Scientist: How does a nanobody grip a mostly helical surface where nonpolar side chains lie among charged ones, and any polar group it buries needs a new partner to replace water? The target is an eCIS core domain-containing protein from Rhodobacterales.

Target sequence: MPISAEEIAAKVEATKGRKAKRRKLTSEPEGTKGKKLPSDLRKGLEAHFGSKLSKVKVHIGGNAKDLCKELRAKAFTIGNDLYLARPASAKDNNLLVHELAHVLQQGRGRMPKPRDGQALVSK

Starting nanobody: EVQLVESGGGVVQPGGSLRLSCVASRITFSSVNMAWYRQTPGNQRDWLATINPNGETVYADSVKGRFTVSRDNAKNTVYLQMNSLRPEDTALYYCRDWTDDYWGQGTLVTVSS

In silico complex, binder last:
């Protein structure tokens, strides 16, 4: 089911004050497939955070699962790229909002610039 | 210090309209998200609408089509136009600077016959 504006607002509020953390990676993501955010999700997040998210890609496959295991996380972010451990998570709007809200709080409403060898993870 | 002051609340009949205003001071108003919430006694504040610096808006399903949020950056003011009001819209209405996490004190709206 599509996520409602009210559900997005509730999840964004639940993450208020909980910033993503930077973690070290031993290797870079590779072999993944990236897709744009679903339009409803993107527009809802843009309204709450005041930034454009059209460049954000959600990645599955490749070594994403192994890197998530290294980070002890379901997902991680580098720049505008969100990587998921499980392909089914790409349809999980709750997870996507949760992860992006933490990342956007770290970046004061914007996707933070990448730093060499580091990923952002939420708790 | 930052202040958000809501006004425009009052008593109105079902089907009527009200326009709420929220004037902000000592914030960079043009760069923040502003939002409207409402609260009934014993309940958490319910999110109603958000407007970002670019004028883009998102509404809760319960008010979509009846409420309109707008902003006037020159006046540091955000508005909530409420149309087709119902008794269940009776609540204390708050504006919020979502970006910096400041709240107003609220303005009471009562919808009754």
């Amino acid at each position: 089911m599509p996520i409602s504006a009210e559900e997005i607002a509730a999840k964004v509020e639940a993450t208020k004050g909980r910033k993503a953390k930077r973690r070290k990676l031993t290797s870079e993501p590779e072999g993944t497939k990236g897709k744009k955010l679903p339009s409803d999700l993107r527009k809802g997040l843009e309204a709450h955070f005041g930034s454009k998210l059209s460049k954000v890609k959600v990645h599955i496959g490749g070594n994403a699962k192994d890197l998530c295991k290294e980070l002890r996380a379901k997902a991680f972010t580098i720049g505008n790229d969100l990587y998921l451990a499980r392909p089914a998570s790409a349809k999980d709007n709750n997870l996507l909002v949760h992860e992006l809200a933490h990342v956007l709080q770290q970046g004061r409403g914007r996707m933070p610039k990448p730093r060499d060898g580091q990923a952002l993870v939420s708790k | 210090e930052v202040q958000l002051v809501e006004s425009g609340g009052g008593v109105v009949q079902p089907g009527g309209s009200l326009r709420l205003s929220c004037v902000a001071s000592r914030i960079t108003f043009s760069s923040v998200n502003m939002a409207w919430y409402r609260q009934t006694p014993g309940n958490q504040r319910d999110w109603l609408a958000t407007i970002n610096p670019n004028g883009e808006t998102v509404y809760a399903d319960s008010v979509k089509g009846r409420f309109t949020v707008s902003r006037d950056n020159a006046k540091n003011t955000v508005y909530l136009q409420m149309n087709s009001l119902r008794p269940e819209d009776t609540a204390l209405y708050y504006c919020r600077d979502w970006t910096d996490d400041y709240w107003g004190q609220g303005t009471l709206v009562t919808v009754s016959s």

Colleague: Every structure and binding outcome here is a prediction, with no affinity measurement behind it. Numbering runs sequentially along each chain, not by an antibody scheme, and mutations are always in the binder.

At the start, the binder's CDR1 and CDR2 meet the target's stretch from E46 to G50. Framework W47 rests on target E6 and A9. In CDR3, R96 forms a salt bridge with target E13, and W98 lies against target V12, K16 and F49.

Scientist: The first step is E56L, in CDR2. What happens?

Colleague: The modelled interaction is essentially unchanged. The glutamate only grazes target E46, and the leucine finds no steady partner. Binder N52 also loses its hydrogen bond to the target's E46 backbone and its contact with A47. The starting design remains the running best.

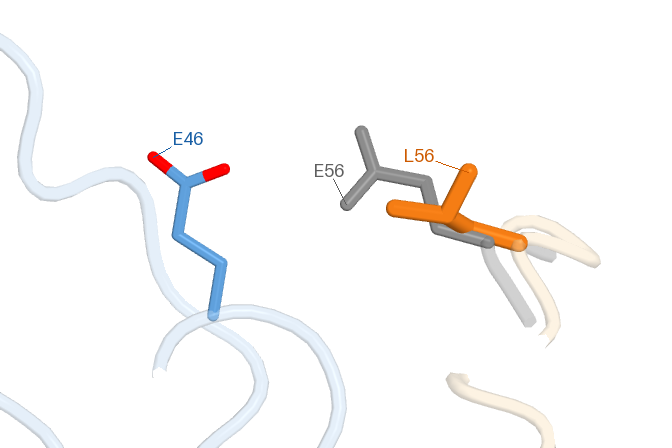
E56L beside target E46, with the old side chain gray, the new one orange and target residues blue. In every panel, a dashed line is a polar contact in that particular model; some don't hold up in repeat predictions, and the text doesn't count them.

Scientist: What about N33S/Y59H, in CDR1 and CDR2?

Colleague: The pair is predicted to bind far more tightly and becomes the running best. Serine keeps the asparagine's hydrogen bond to the backbone of target H48, while giving up contact with F49. H59 just brushes target A5, where tyrosine had no steady contact. A smaller hydrogen-bond donor may fit more easily against that backbone, but neither mutation can be credited alone.

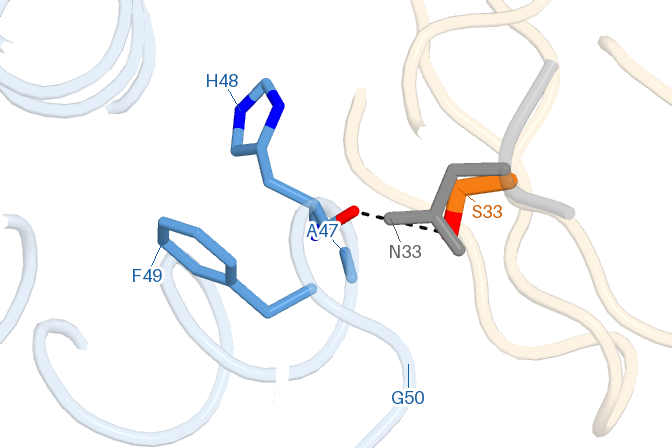
N33S with target A47, H48, F49 and G50.

Scientist: Next is P53K/T99V, in CDR2 and CDR3.

Colleague: The modelled interaction gets weaker, so both are dropped. Proline hardly reaches target G50, whereas lysine lies against it and hydrogen-bonds to S51, but also approaches the positive R110. Residue 99 trades a faint contact with target K16 for packing against R108. Despite new contacts elsewhere, including a salt bridge from binder D100 to target R108, W98 loses its packing against target K16. That loss or the charge repulsion could outweigh the gains.

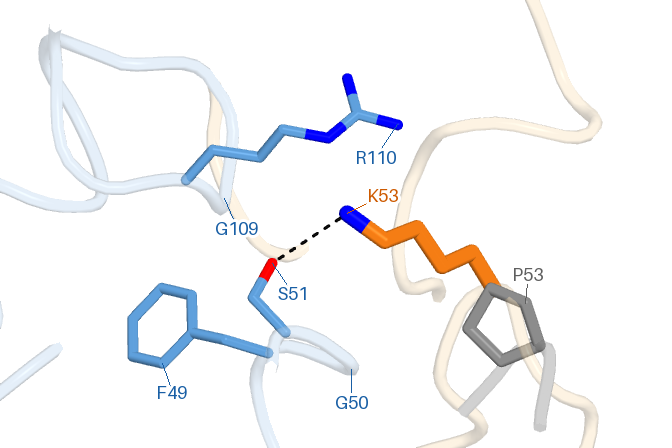
P53K near target G50, S51 and R110.

Scientist: And S33E/T50E, which brings in two acids?

Colleague: It is predicted to destabilize the complex severely, and no reliable pose emerges. In the running best, S33 hydrogen-bonds to the backbone of target H48, while T50, in CDR2, bonds to and rests against the same histidine. Glutamates are longer and cannot donate hydrogen bonds when charged, so crowding and charge burial are plausible causes.

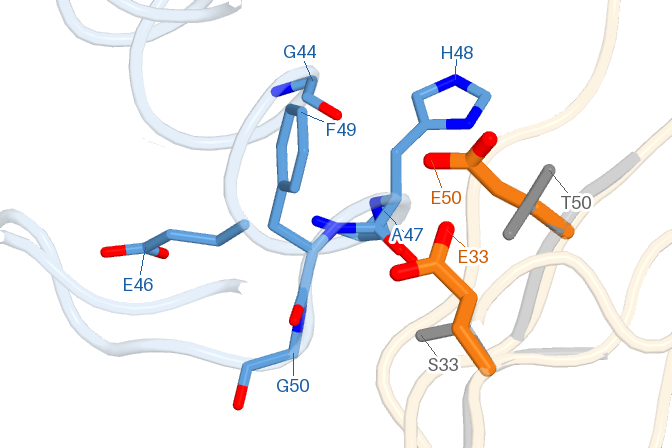
S33E/T50E laid onto the earlier pose, near target A47, H48 and F49.

Scientist: What does N52K do in CDR2?

Colleague: Predicted binding is much weaker, and the binding mode becomes uncertain. The asparagine hydrogen-bonds to the backbone of target E46 and sits against A47 and G50. Lysine can donate a hydrogen bond too, but probably has the wrong reach for such a close backbone contact.

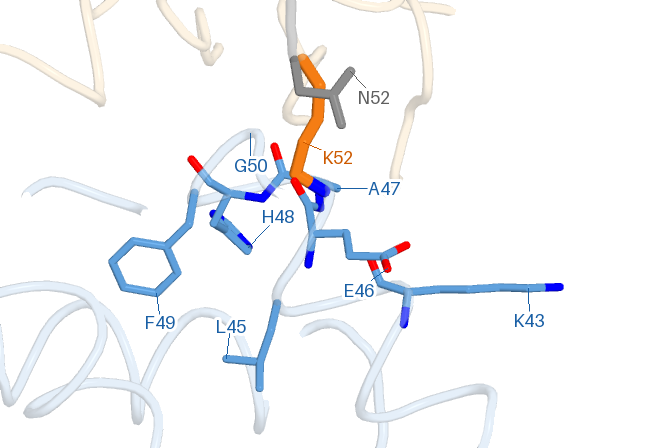
N52K laid onto the earlier pose, near target E46, A47 and G50.

Scientist: Then N54G/V58L, both in CDR2?

Colleague: The modelled interaction gets stronger, making this the running best. Glycine gives up the asparagine's marginal contact with target G50. Leucine lies against target A5 and G44, where valine touched A47, and binder S33 gains a hydrogen bond to the target's A47 backbone. Either the longer side chain or glycine's backbone freedom could help the loop settle.

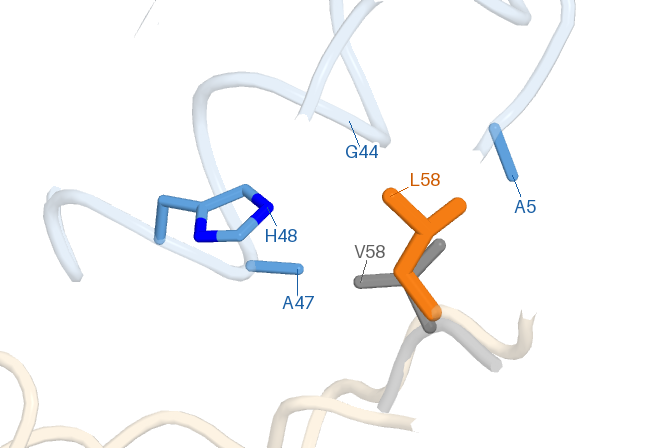
V58L among target A5, G44, A47 and H48.

Scientist: E56L comes up again, on this new background.

Colleague: This time it is predicted to stabilize the complex, and it joins the running best. Here the glutamate has a salt bridge to the target's K52 but sits near the like charge of E46. Leucine removes both and packs against target K43 and E46, plausibly along their hydrocarbon stems. Binder S33 gains packing against target H48, and T50 gains a hydrogen bond to it. The intervening mutations seem to have positioned residue 56 where a nonpolar side chain is useful.

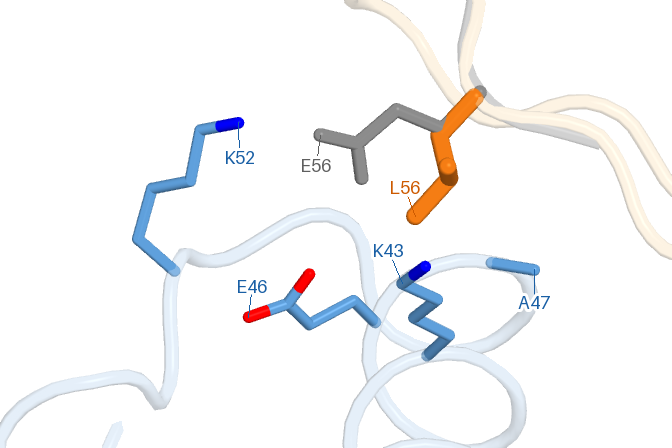
E56L with target K43, E46, A47 and K52.

Scientist: How does T57L/W98E fare, in CDR2 and CDR3?

Colleague: The modelled interaction gets far weaker, with no dependable pose. T57 only skims target A47, but W98 spreads across target V12, K16, H48 and F49, and its backbone hydrogen-bonds to K16. Replacing that broad ring with a small acid is the likelier cause, though the step does not separate the two mutations.

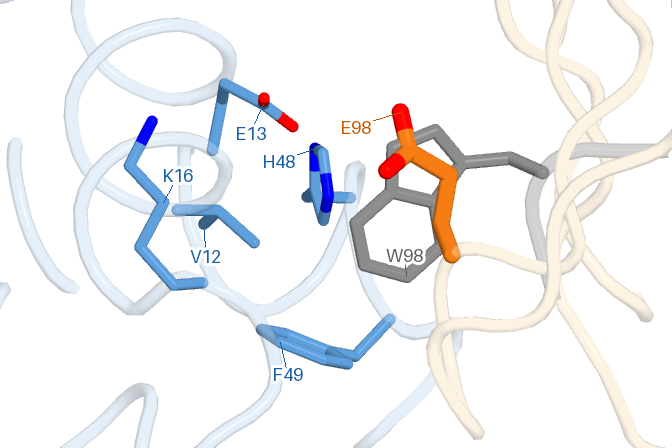
W98E with target V12, E13, K16, H48 and F49.

Scientist: What if position 58 goes back, with L58V?

Colleague: Predicted binding stays about level, and the running best keeps leucine. Valine exchanges contacts with target A5 and G44 for K43 and A47. Either aliphatic side chain seems to serve, which cautions against crediting leucine for the earlier N54G/V58L gain.

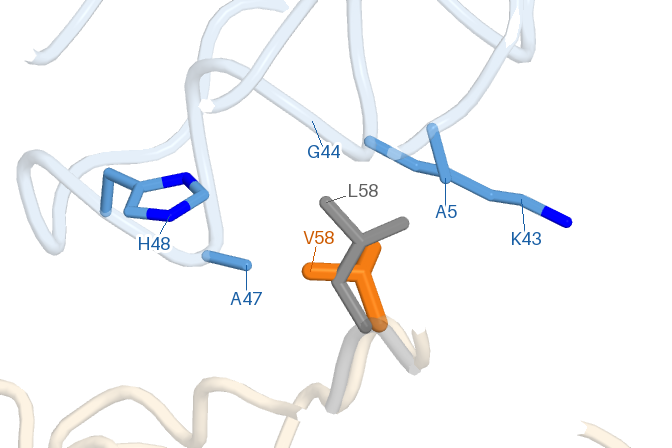
L58V among target A5, K43, G44 and A47.

Scientist: And S33N/H59Y, restoring two starting residues?

Colleague: That is predicted to bind much more weakly. Asparagine retains the hydrogen bonds to the backbone of target A47 and H48 but loses serine's packing against H48. Either residue at 59 only brushes target A5. Binder T50 loses its hold on target H48, and L56 leaves target K43. Perhaps the larger residue at 33 displaces its neighbours, although the two positions again change together.

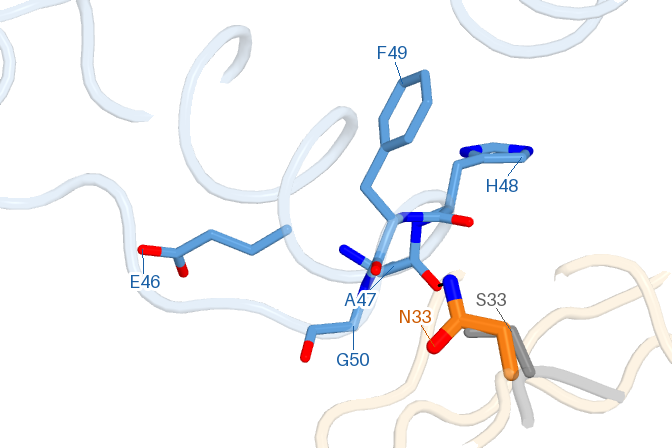
S33N with target A47, H48 and F49.

Scientist: Now W98Y/D101T, both in CDR3.

Colleague: The complex is predicted to be strongly destabilized. Of the tryptophan's partners, tyrosine keeps only target F49, and its backbone bonds to Q105 instead of K16. Threonine still touches target K16 but lacks the aspartate's complementary charge. Binder T50 and N52 also lose their hydrogen bonds to the target. The interface shifts, suggesting that an aromatic ring at 98 may not be enough, though D101T could share the responsibility.

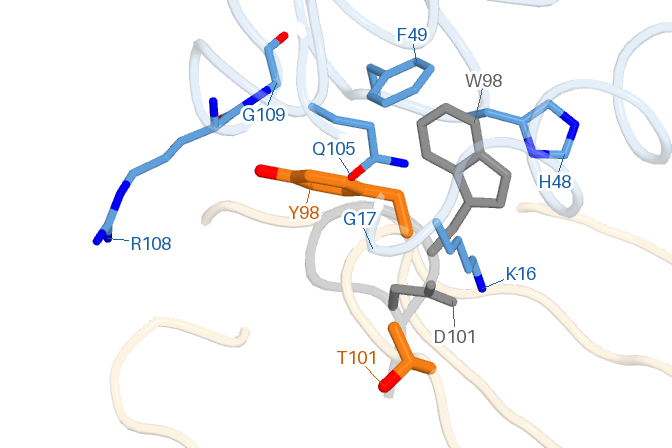
W98Y/D101T, with the old binder laid onto the new pose, near target K16, H48, F49 and Q105.

Scientist: What comes of T99F alone?

Colleague: A large drop in predicted binding. Threonine lightly touches target K16 and H48, while phenylalanine packs against R108 instead. Binder T50 and W98 lose a hydrogen bond and a packing contact, respectively, with target H48, and S62 loses its backbone bond to target E6. The new contact appears to come at the expense of the central ones.

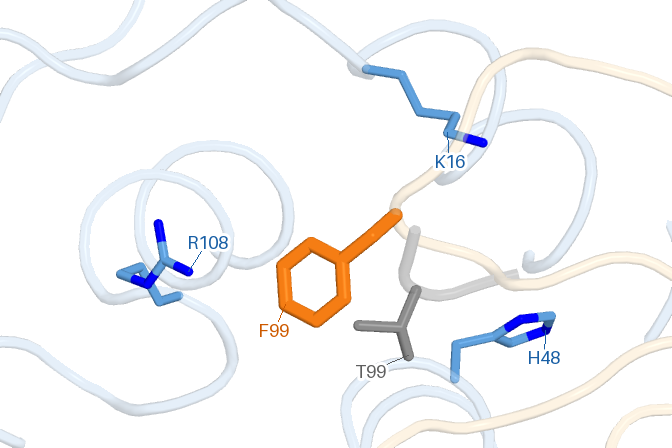
T99F with target K16, H48 and R108.

Scientist: And a positive charge at 58, with L58R?

Colleague: The modelled interaction weakens sharply. Arginine leaves the leucine's place by target A5 and G44, lies against A10 and E13, and forms a salt bridge with E13. Meanwhile, binder T50 loses its bond to target H48, and N52 leaves target G50. The salt bridge apparently cannot make up for the altered seating of CDR2.

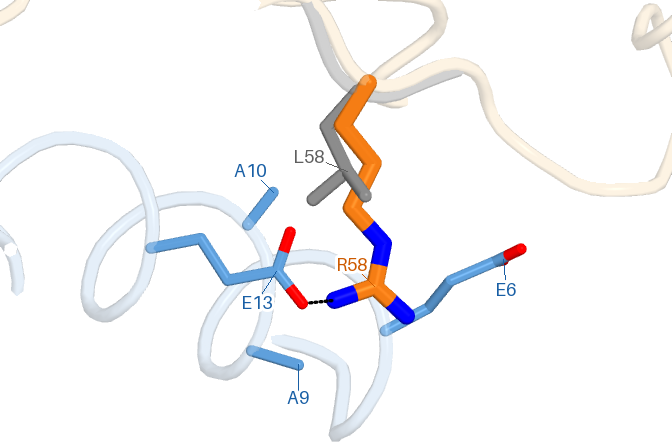
L58R, with the old binder laid onto the new pose, near target E6, A9, A10 and E13.

Scientist: What about T50L/L56P?

Colleague: It is predicted to bind far more weakly, and no trustworthy pose remains. Leucine lacks the hydroxyl that lets T50 bond to target H48. Proline cannot offer L56's reach toward target K43 and E46, and it constrains the backbone. Either could be responsible.

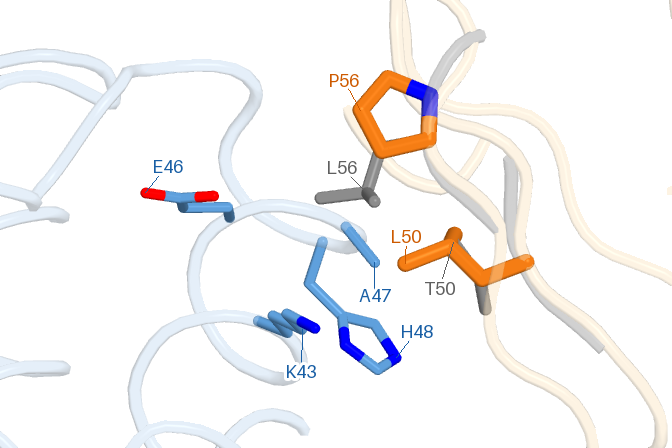
T50L/L56P laid onto the earlier pose, near target K43, E46, A47 and H48.

Scientist: N52S/T99Q keeps both positions polar. How does that go?

Colleague: The modelled interaction again gets much weaker, without a clear pose. Serine may be too short to reproduce N52's bond to the backbone of target E46 and its fit against A47 and G50. Glutamine also changes the shape of the residue beside target K16 and H48, so the cause is unresolved.

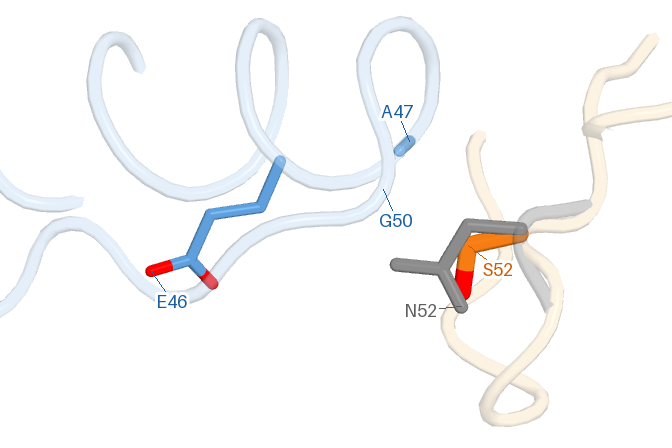
N52S laid onto the earlier pose, near target E46, A47 and G50.

Scientist: And S33Y, which keeps a hydroxyl?

Colleague: Predicted stability falls steeply, and the model cannot place the binder reliably. Serine nestles against target H48 and bonds to the backbone of A47 and H48. Tyrosine carries its hydroxyl on the far end of a ring, probably too bulky for that space. This fits the results with asparagine and glutamate, both also larger than serine.

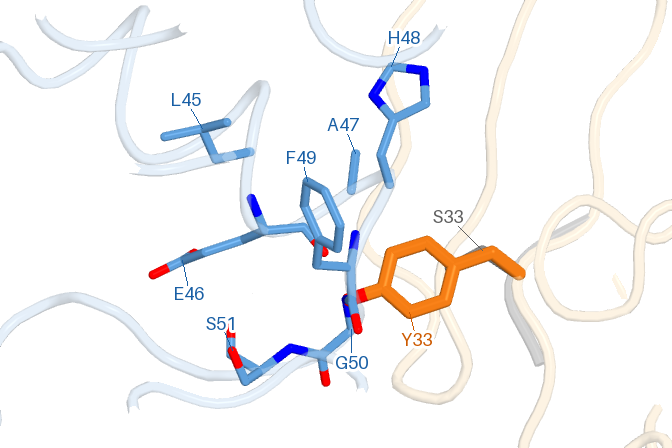
S33Y laid onto the earlier pose, near target A47, H48, F49 and G50.

Scientist: T99S removes just a methyl group. What follows?

Colleague: Much weaker predicted binding. Serine still grazes target K16 but no longer H48. Binder Y37 and D97 gain hydrogen bonds to target E13 and K16, respectively, while N52, L56 and L58 lose contacts with target G50, K43 and G44. Residue 99's own contacts hardly explain so large an effect. Threonine may help shape CDR3 through its combination of branching and a hydroxyl.

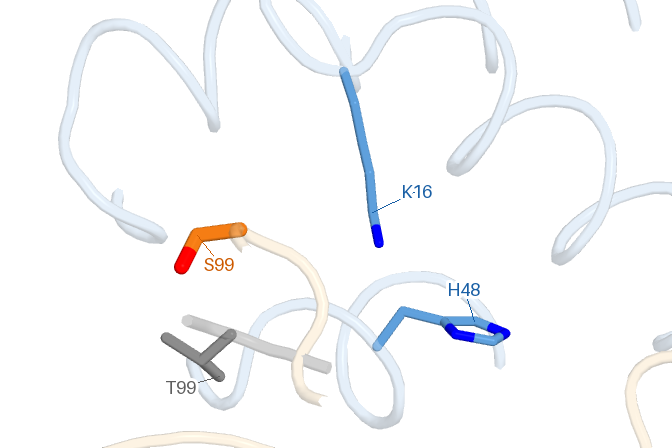
T99S with target K16 and H48.

Scientist: What about R96L, in CDR3?

Colleague: It is predicted to destabilize the complex greatly. Arginine pairs with target E13, despite the like charge of K16 nearby, and leucine has no steady target contact. Binder Y37 picks up a hydrogen bond to target E13 and D101 a salt bridge to target K16, but T50 loses its bond to target H48. Those replacements seem not to compensate for the arginine's charge pair.

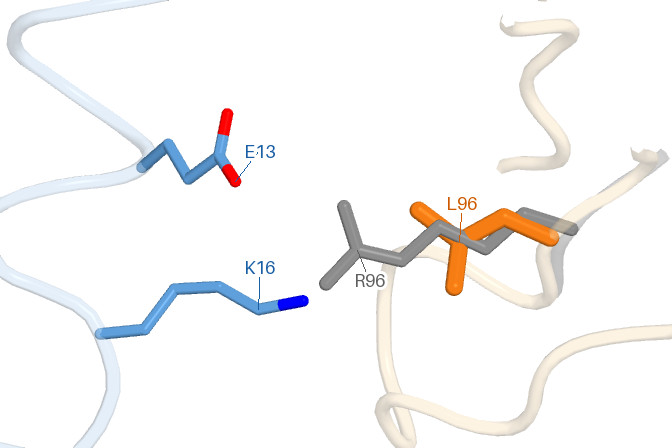
R96L with target E13 and K16.

Scientist: And T50R/I51V, in CDR2?

Colleague: The modelled interaction gets far weaker, leaving the pose undetermined. I51 has only a slight contact with target A47, whereas T50 fits against and bonds to target H48. Arginine probably overfills that spot, as glutamate and leucine may, although none of the three appears without a second mutation.

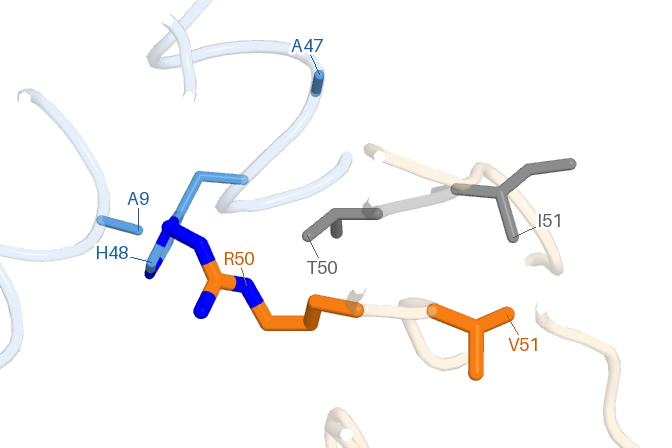
T50R/I51V near target A9, A47 and H48.

Scientist: Which design is best overall?

Colleague: The one from step 7, carrying N33S/N54G/E56L/V58L/Y59H. It is predicted to bind far more tightly than the start, with a confidently modelled interface.

Final nanobody: EVQLVESGGGVVQPGGSLRLSCVASRITFSSVSMAWYRQTPGNQRDWLATINPGGLTLHADSVKGRFTVSRDNAKNTVYLQMNSLRPEDTALYYCRDWTDDYWGQGTLVTVSS

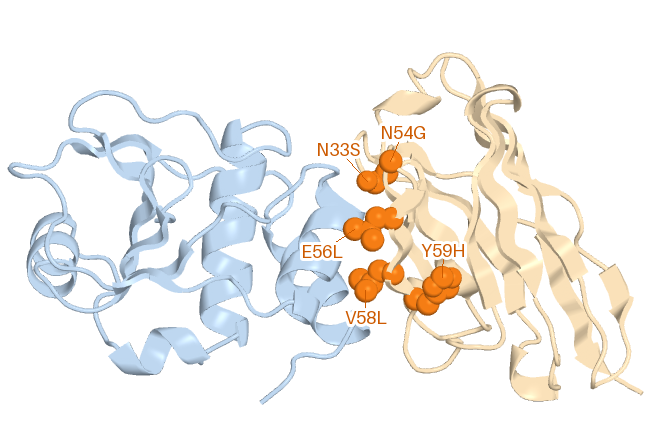
The final complex, with the target pale blue, the binder pale orange and side chains that differ from the start as orange spheres.

Scientist: So what does this target want from a binder?

Colleague: The predictions favor compact polar side chains against the target's E46 to G50 stretch: serine at binder position 33, threonine at 50 and asparagine at 52. Their hydrogen bonds go to the target's backbone and to H48. Beside them, the predictions favor leucine at 56 against target K43 and E46, given the surrounding mutations, and leucine or valine at 58.

In CDR3, they favor tryptophan at 98 across target V12, K16, H48 and F49, arginine at 96 opposite target E13, and threonine at 99 despite its faint contacts. Framework W47 and residues 60 to 62 meet the target around E6, though no step tests them.

The predictions argue against bulk or charge at 33, 50 and 52, and against arginine at 58. They also disfavor new peripheral contacts or salt bridges that come at the cost of the close fit around target H48.